Q: The target is cytidine deaminase from Alphaproteobacteria: MEQNKALLFSNAKSVFSNAYAPYSKFNVSVSLLGKNTSIYTGVNVENSAFPQGMCAEAAAIGKMVTDGCTEIYEILVMADTKKPTTPCGGCRQRLMEFSKPNTPVYLCNLEGFLEETTMGLLLPGAFDLNTI

The starting binder is a nanobody, numbered sequentially along its chain: EVQLVESGGGLVQPGGSLTLSCAASGSTFNINTMAWYRQAPGKKRELVAGIDKDGWKFYMDSVKGRFTISRDNAKNSVYLQMNSLRAEDTAVYYCTATKDIGGSGIFRYYWGQGTLVTVSS

In silico complex, binder last:
């Protein structure tokens, strides 16, 4: 488990400056380790109509599924902040569709790892058709 | 398609030094991170040190100050200078690389065959 997080960090770092965030000036990048051992990166893509923006997590998931992978083993989120930046609630739900409650999530800035958590801890009470 | 070949392993006394080398060949365009992992018998493989294409480096805590990673981008090669070796450093050392496939932001891992380092009196 721990052996992949540094590689996920380096890959998220390598794409971080490609984020399109002219309105917020707040870049986010994501690395997803797929079941097929590929790493899928994504960056946020803002829009002047703010509801039309795409989070980094959605961008990475779209790429992953297009490549034929539908299971996430590990997640890394990078933002240039001093405190951990978590996915927003909608992006947590998007990630949970392809992950498990025990799927590790690494919250990082450009300098290193800030927090390690899991999808289940990030999304307590997530929508799940089996629990309603 | 990337091939990684490690060299420089061997038998060394405690306190001694070795330099590991790893050369990447084949389709080496878009290699981002090169790293060294190690695996002792009966133990999990662990990250030792890594370096990305921009020279950002990371080390596991137990090797900081003793090991130095470096990279020659022109030769697609990574080096691990291992000083002050201890018995606990005995392992097979594996070179790895991640490559951005076609600039897509999809990265794949590549692994070498490993080189044995034995630290013994």
């Amino acid at each position: 488990m721990e052996q992949n997080k540094a590689l996920l960090f380096s890959n998220a770092k390598s794409v971080f400056s490609n984020a399109y965030a002219p309105y917020s000036k707040f870049n986010v990048s994501v690395s997803l380790l797929g079941k097929n051992t590929s790493i899928y990166t994504g960056v946020n893509v803002e829009n002047s109509a703010f509801p039309q923006g795409m989070c980094a997590e959605a961008a990475a998931i779209g790429k992953m599924v297009t490549d034929g992978c539908t299971e996430i083993y590990e997640i890394l989120v990078m933002a240039d902040t001093k405190k951990p930046t978590t996915p927003c609630g909608g992006c947590r739900q998007r990630l949970m569709e392809f992950s498990k409650p025990n799927t590790p999530v690494y919250l990082c800035n450009l300098e290193g790892f800030l927090e390690e958590t899991t999808m289940g801890l990030l999304l307590p009470g997530a929508f799940d058709l089996n629990t309603i | 398609e990337v091939q990684l070949v490690e060299s420089g392993g061997g038998l060394v006394q405690p306190g001694g030094s070795l330099t590991l080398s790893c050369a990447a060949s084949g389709s080496t365009f878009n290699i981002n991170t090169m790293a060294w992992y190690r695996q002792a018998p009966g133990k999990k493989r662990e990250l030792v040190a890594g370096i990305d294409k921009d020279g950002w480096k990371f080390y596991m805590d137990s090797v900081k100050g003793r090991f130095t990673i470096s990279r020659d981008n022109a030769k697609n090669s990574v080096y691990l200078q291992m000083n002050s070796l201890r018995a606990e450093d005995t392992a097979v050392y594996y070179c790895t690389a991640t490559k951005d496939i076609g600039g897509s932001g999809i990265f794949r891992y590549y692994w070498g065959q490993g080189t044995l380092v034995t630290v013994s009196s």

A: All structures and binding effects discussed here are predicted by computation, not measured in a laboratory.

Q: What does Thr33→Val, in the binder's CDR1, do in the first trial?

A: It improves predicted binding and becomes the baseline. Threonine rests against the target's Leu7 and Ser10, while valine keeps only Leu7, a nonpolar partner that may suit it better. Nearby, binder Asn32, Asp52 and Trp56 gain contacts with target Ser10. Binder Tyr37 and Thr98 lose their packing against Leu7, and Thr98 also loses a hydrogen bond to target Asn11.

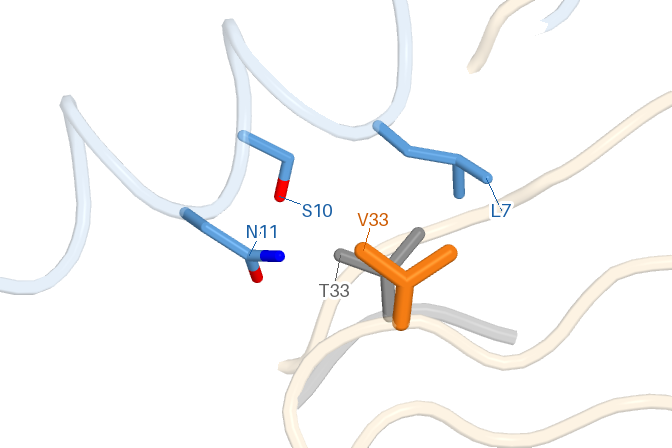
Thr33→Val, with the old side chain gray, the new one orange, and target Leu7, Ser10 and Asn11 blue. Only one of the repeated predictions is pictured each time, with dashes for its possible hydrogen bonds; the text follows the consensus of the predictions, so the two can differ.

Q: How about Asn32→Phe, next door?

A: It underperforms the baseline badly in silico. Asn32 hydrogen-bonds to Ser10 and Asn11 on a target helix. A phenyl ring cannot make those bonds, which may be why the variant has no reliable binding pose.

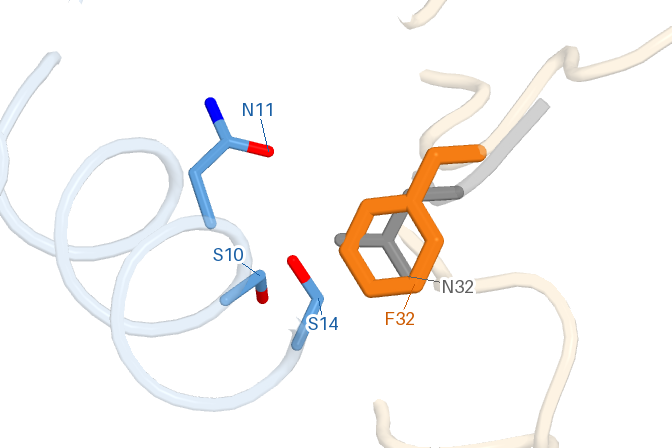
Asn32→Phe beside target Ser10, Asn11 and Ser14.

Q: What happens with Trp56→Met in CDR2?

A: Predicted binding is sharply reduced. Tryptophan lies across the target's Ala6, Phe9, Ser10 and Lys13. The variant cannot be placed with confidence, but a slim, flexible methionine probably covers that helix face less well.

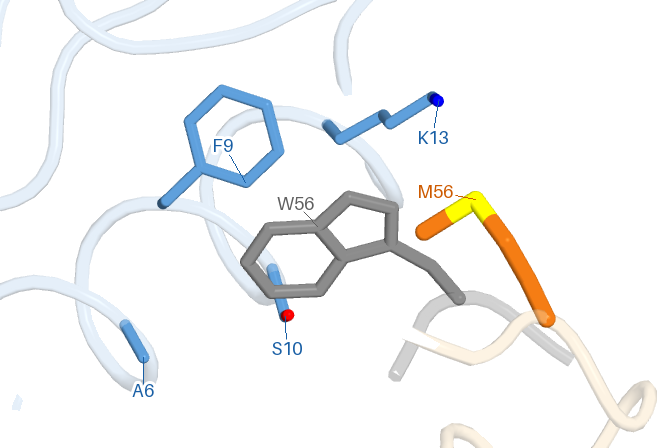
Trp56→Met with target Ala6, Phe9, Ser10 and Lys13.

Q: And Trp56→Ser?

A: This also underperforms by a wide margin in silico, with no dependable pose. Serine offers even less surface to the same patch. Together, the two replacements suggest that the broad ring matters.

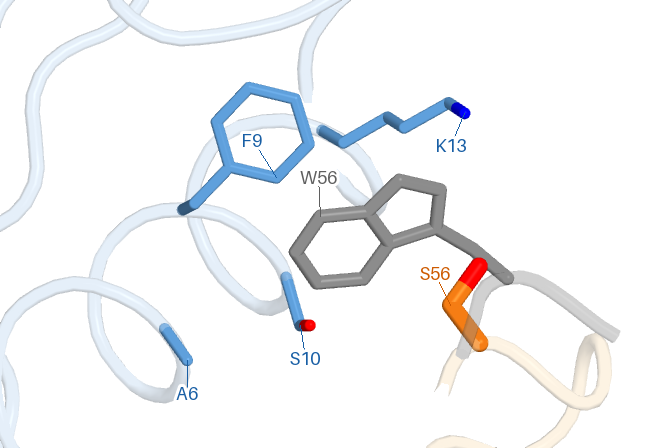
Trp56→Ser with target Ala6, Phe9, Ser10 and Lys13.

Q: In CDR3, how does Ile106→Phe fare?

A: Predicted binding is greatly reduced. Isoleucine nestles against the target's Tyr40 and Asp67, whereas phenylalanine's placement is uncertain. Both are hydrophobic, so size or shape is the likelier problem.

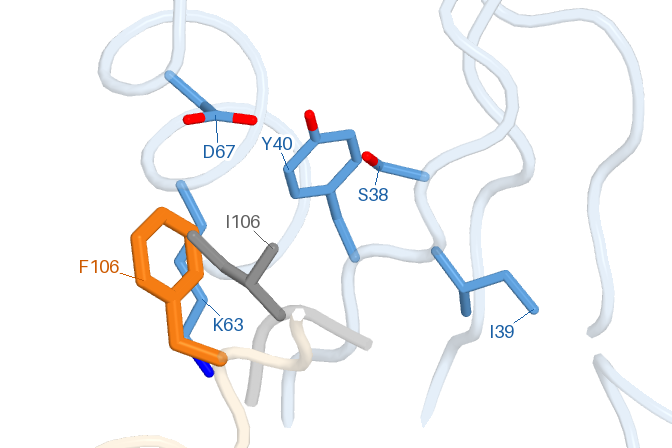
Ile106→Phe among target Ser38, Ile39, Tyr40, Lys63 and Asp67.

Q: What about Asp52→His in CDR2?

A: In silico, it heavily underperforms the baseline. Aspartate forms a hydrogen bond to target Ser10 and a salt bridge to target Lys13. Histidine is bulkier and lacks the negative charge, a plausible reason why no clear binding arrangement emerges.

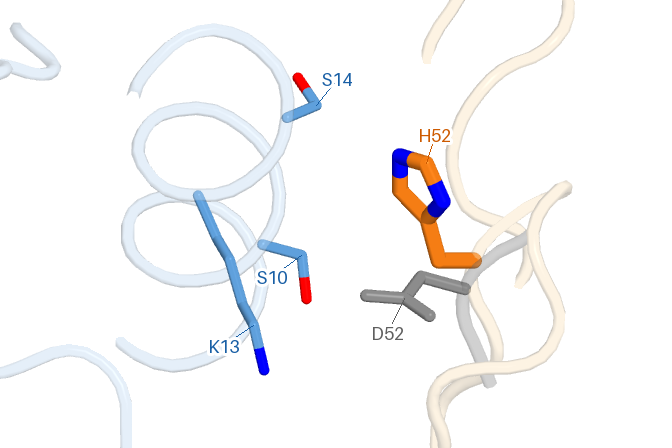
Asp52→His near target Ser10, Lys13 and Ser14.

Q: What does Thr98→Asp in CDR3 do?

A: It outperforms the baseline in silico and is carried forward with Val33. Threonine only grazes the target's Leu7 and Asn11, while aspartate hydrogen-bonds to Asn11. That restores a link lost in the first trial and may account for the gain.

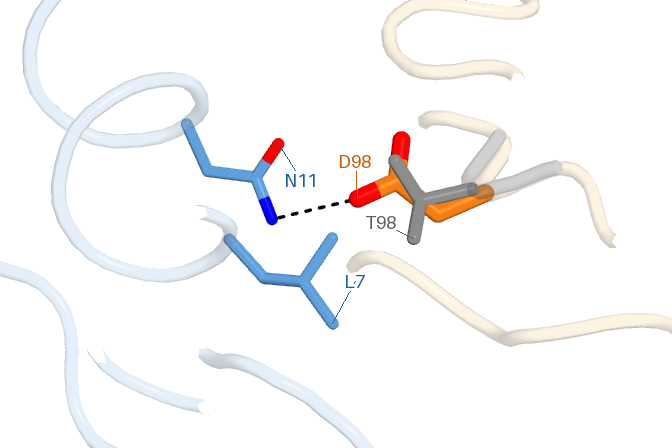
Thr98→Asp beside target Leu7 and Asn11.

Q: How does the CDR3 pair Gly102→Arg + Tyr109→Phe compare?

A: Predicted binding is essentially unchanged, so the baseline stays. Neither glycine nor arginine at 102 makes lasting contact with the target. Phenylalanine leans on target Leu7 as tyrosine does, suggesting that the hydroxyl adds little here.

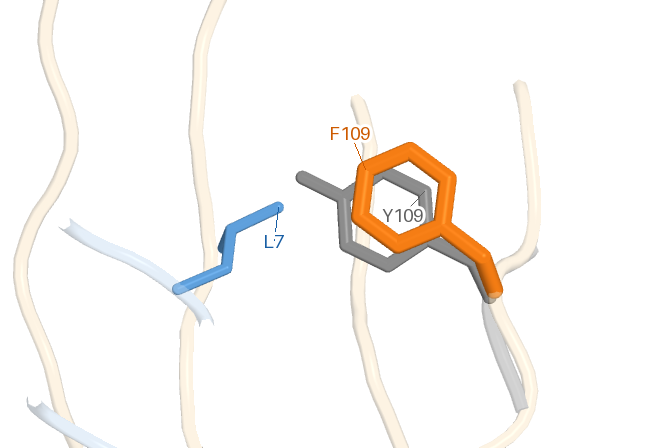
Tyr109→Phe next to target Leu7.

Q: And Asp98→Asn?

A: It performs about level with the baseline in silico, and Asp98 stays. Asparagine keeps the hydrogen bond to target Asn11, although binder Asn32 loses its own bond to that residue. Hydrogen bonding therefore seems more important than charge at 98.

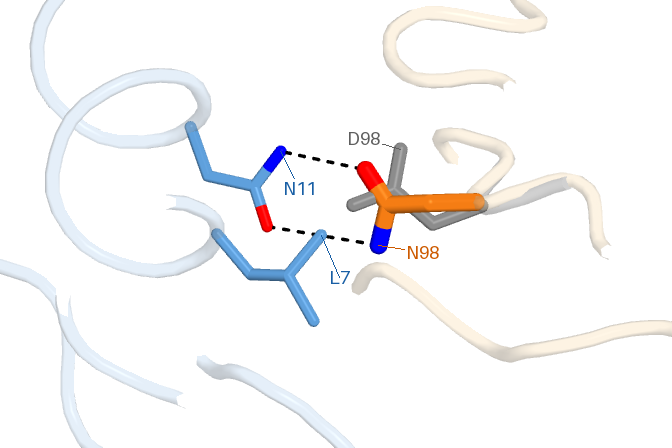
Asp98→Asn with target Leu7 and Asn11.

Q: Back in CDR2, what comes of Asp52→Leu?

A: Predicted binding is reduced drastically, and the pose is unresolved. Leucine branches much like aspartate, but can supply neither the hydrogen bond to target Ser10 nor the salt bridge to target Lys13. As with histidine, losing the carboxylate is the likely cost.

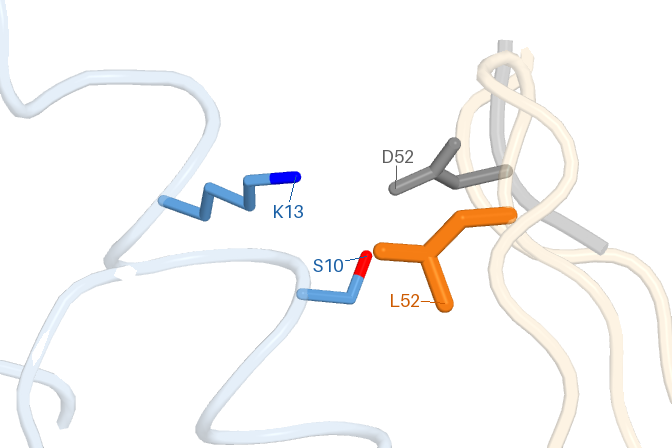
Asp52→Leu near target Ser10 and Lys13.

Q: What about Asn32→Ser + Phe58→Val, spanning CDR1 and CDR2?

A: The pair underperforms severely in silico and has no trustworthy pose. Serine may be too short to bond with both target Ser10 and Asn11 as asparagine does, and valine may miss the ring's contact with target Ala6. This trial cannot separate the two effects.

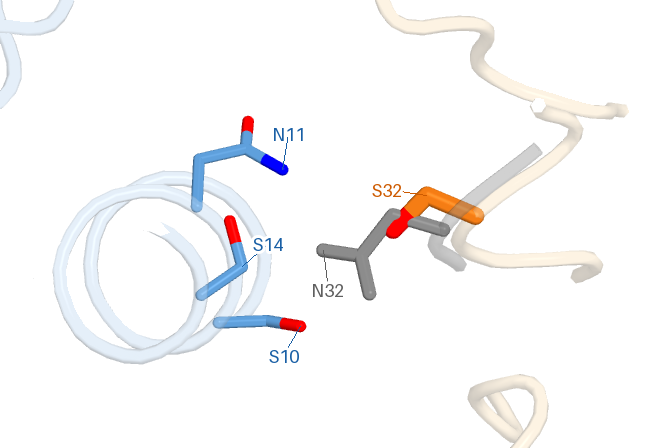
Asn32→Ser beside target Ser10, Asn11 and Ser14.

Q: How does Asp98→Ser + Arg108→Leu, both in CDR3, turn out?

A: Predicted binding is much reduced, leaving the binder's placement uncertain. In the baseline, Asp98 bonds to target Asn11, while Arg108 hydrogen-bonds to target Ser38 and forms a salt bridge with target Asp67. Leucine can do neither of arginine's jobs, and serine has less reach than aspartate, so either replacement or both could be responsible.

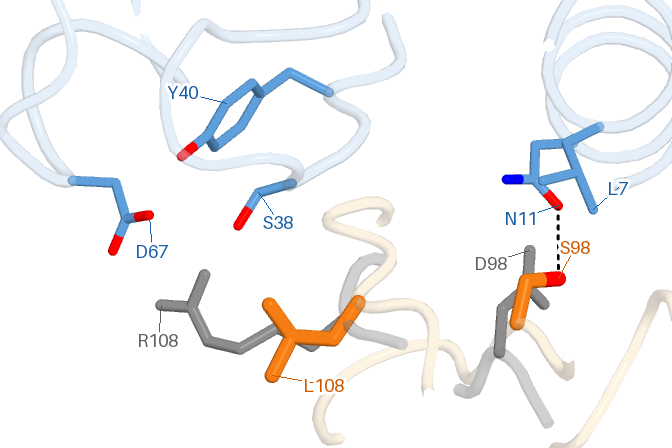
Asp98→Ser + Arg108→Leu with target Leu7, Asn11, Ser38, Tyr40 and Asp67.

Q: And Asp100→Asn + Tyr109→Ile, in the same loop?

A: Predicted binding is improved, and both replacements join the baseline. Position 100 has no persistent target contact before or after. Tyr109 sits against target Leu7, whereas isoleucine only brushes target Leu7 and Thr37. These contacts do not explain the gain, and neither replacement can be credited alone.

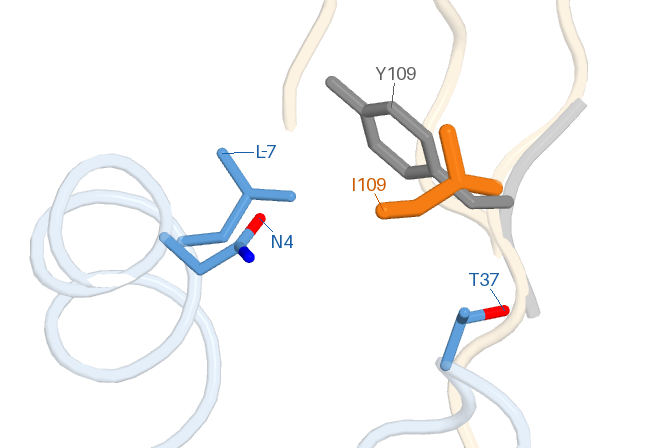
Tyr109→Ile near target Asn4, Leu7 and Thr37.

Q: What is the result of Asn32→Gln + Asp98→Thr?

A: It underperforms the new baseline in silico. Glutamine keeps the hydrogen bond to target Ser10 but not the one to target Asn11. Threonine only skims target Leu7 and Asn11, where aspartate provides packing and a hydrogen bond. Binder Asp52 also loses its salt bridge to target Lys13. The thinner polar network probably explains the decline, though each replacement's share is unknown.

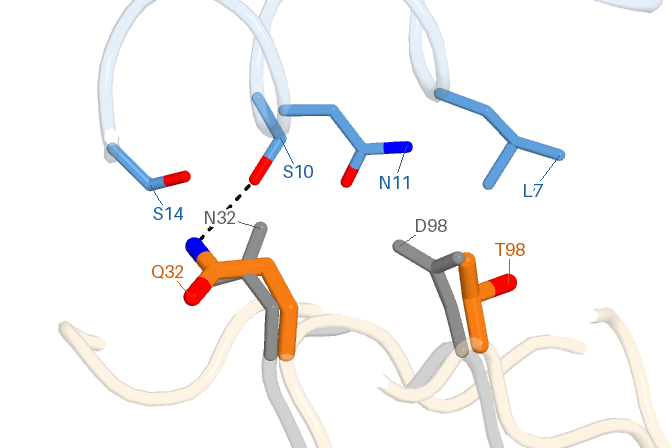
Asn32→Gln + Asp98→Thr with target Leu7, Ser10, Asn11 and Ser14.

Q: What does Gly105→Pro do in CDR3?

A: It reduces predicted binding steeply. Proline retains glycine's backbone hydrogen bonds to target Thr41 and adds contact with target Lys63. Meanwhile, binder Ile106 loses its contact with that lysine, and binder Phe58 gains one with target Leu7. Such modest shifts hardly explain so large a drop, though proline's rigid ring may strain a loop shape that glycine adopts easily.

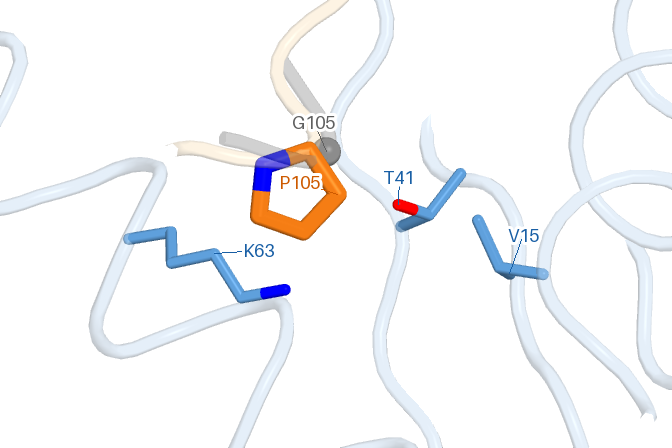
Gly105→Pro among target Val15, Thr41 and Lys63.

Q: Which design comes out best overall?

A: The one carrying Thr33→Val + Thr98→Asp + Asp100→Asn + Tyr109→Ile. It far outperforms the starting nanobody in silico, and its interface is predicted with confidence.

Its sequence is: EVQLVESGGGLVQPGGSLTLSCAASGSTFNINVMAWYRQAPGKKRELVAGIDKDGWKFYMDSVKGRFTISRDNAKNSVYLQMNSLRAEDTAVYYCTADKNIGGSGIFRIYWGQGTLVTVSS

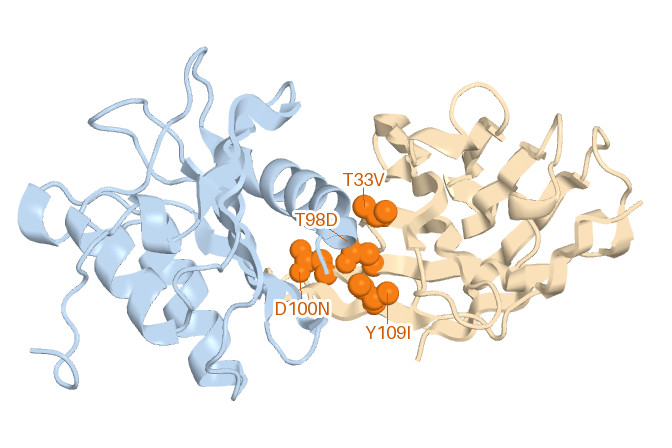
The final complex, with the target pale blue, the binder pale orange, and side chains that differ from the start as orange spheres.

Q: What does this target want from a binder?

A: Along the target helix from Ala6 to Lys13, the predictions favor nonpolar cover alongside well-placed polar groups. The cover comes from binder Val33 on target Leu7, Phe58 on target Ala6, and the broad Trp56 ring over target Ala6, Phe9 and Ser10. The favored polar groups are asparagine at 32 for target Ser10 and Asn11, aspartate at 52 for target Ser10 and Lys13, and aspartate or asparagine at 98 for target Asn11.

On the neighboring target strand, the modelled interface pairs the backbones of binder Gly105 and Phe107 with target Thr41 and Ile39. Binder Ile106 fits against target Tyr40, Lys63 and Asp67, and Arg108 offers that aspartate a positive charge, though no trial isolates its contribution. Binder position 109 does not appear to need an aromatic ring.

The predictions argue against shrinking Trp56, removing the carboxylate at 52, putting phenylalanine at 32 or 106, and stiffening position 105 with proline.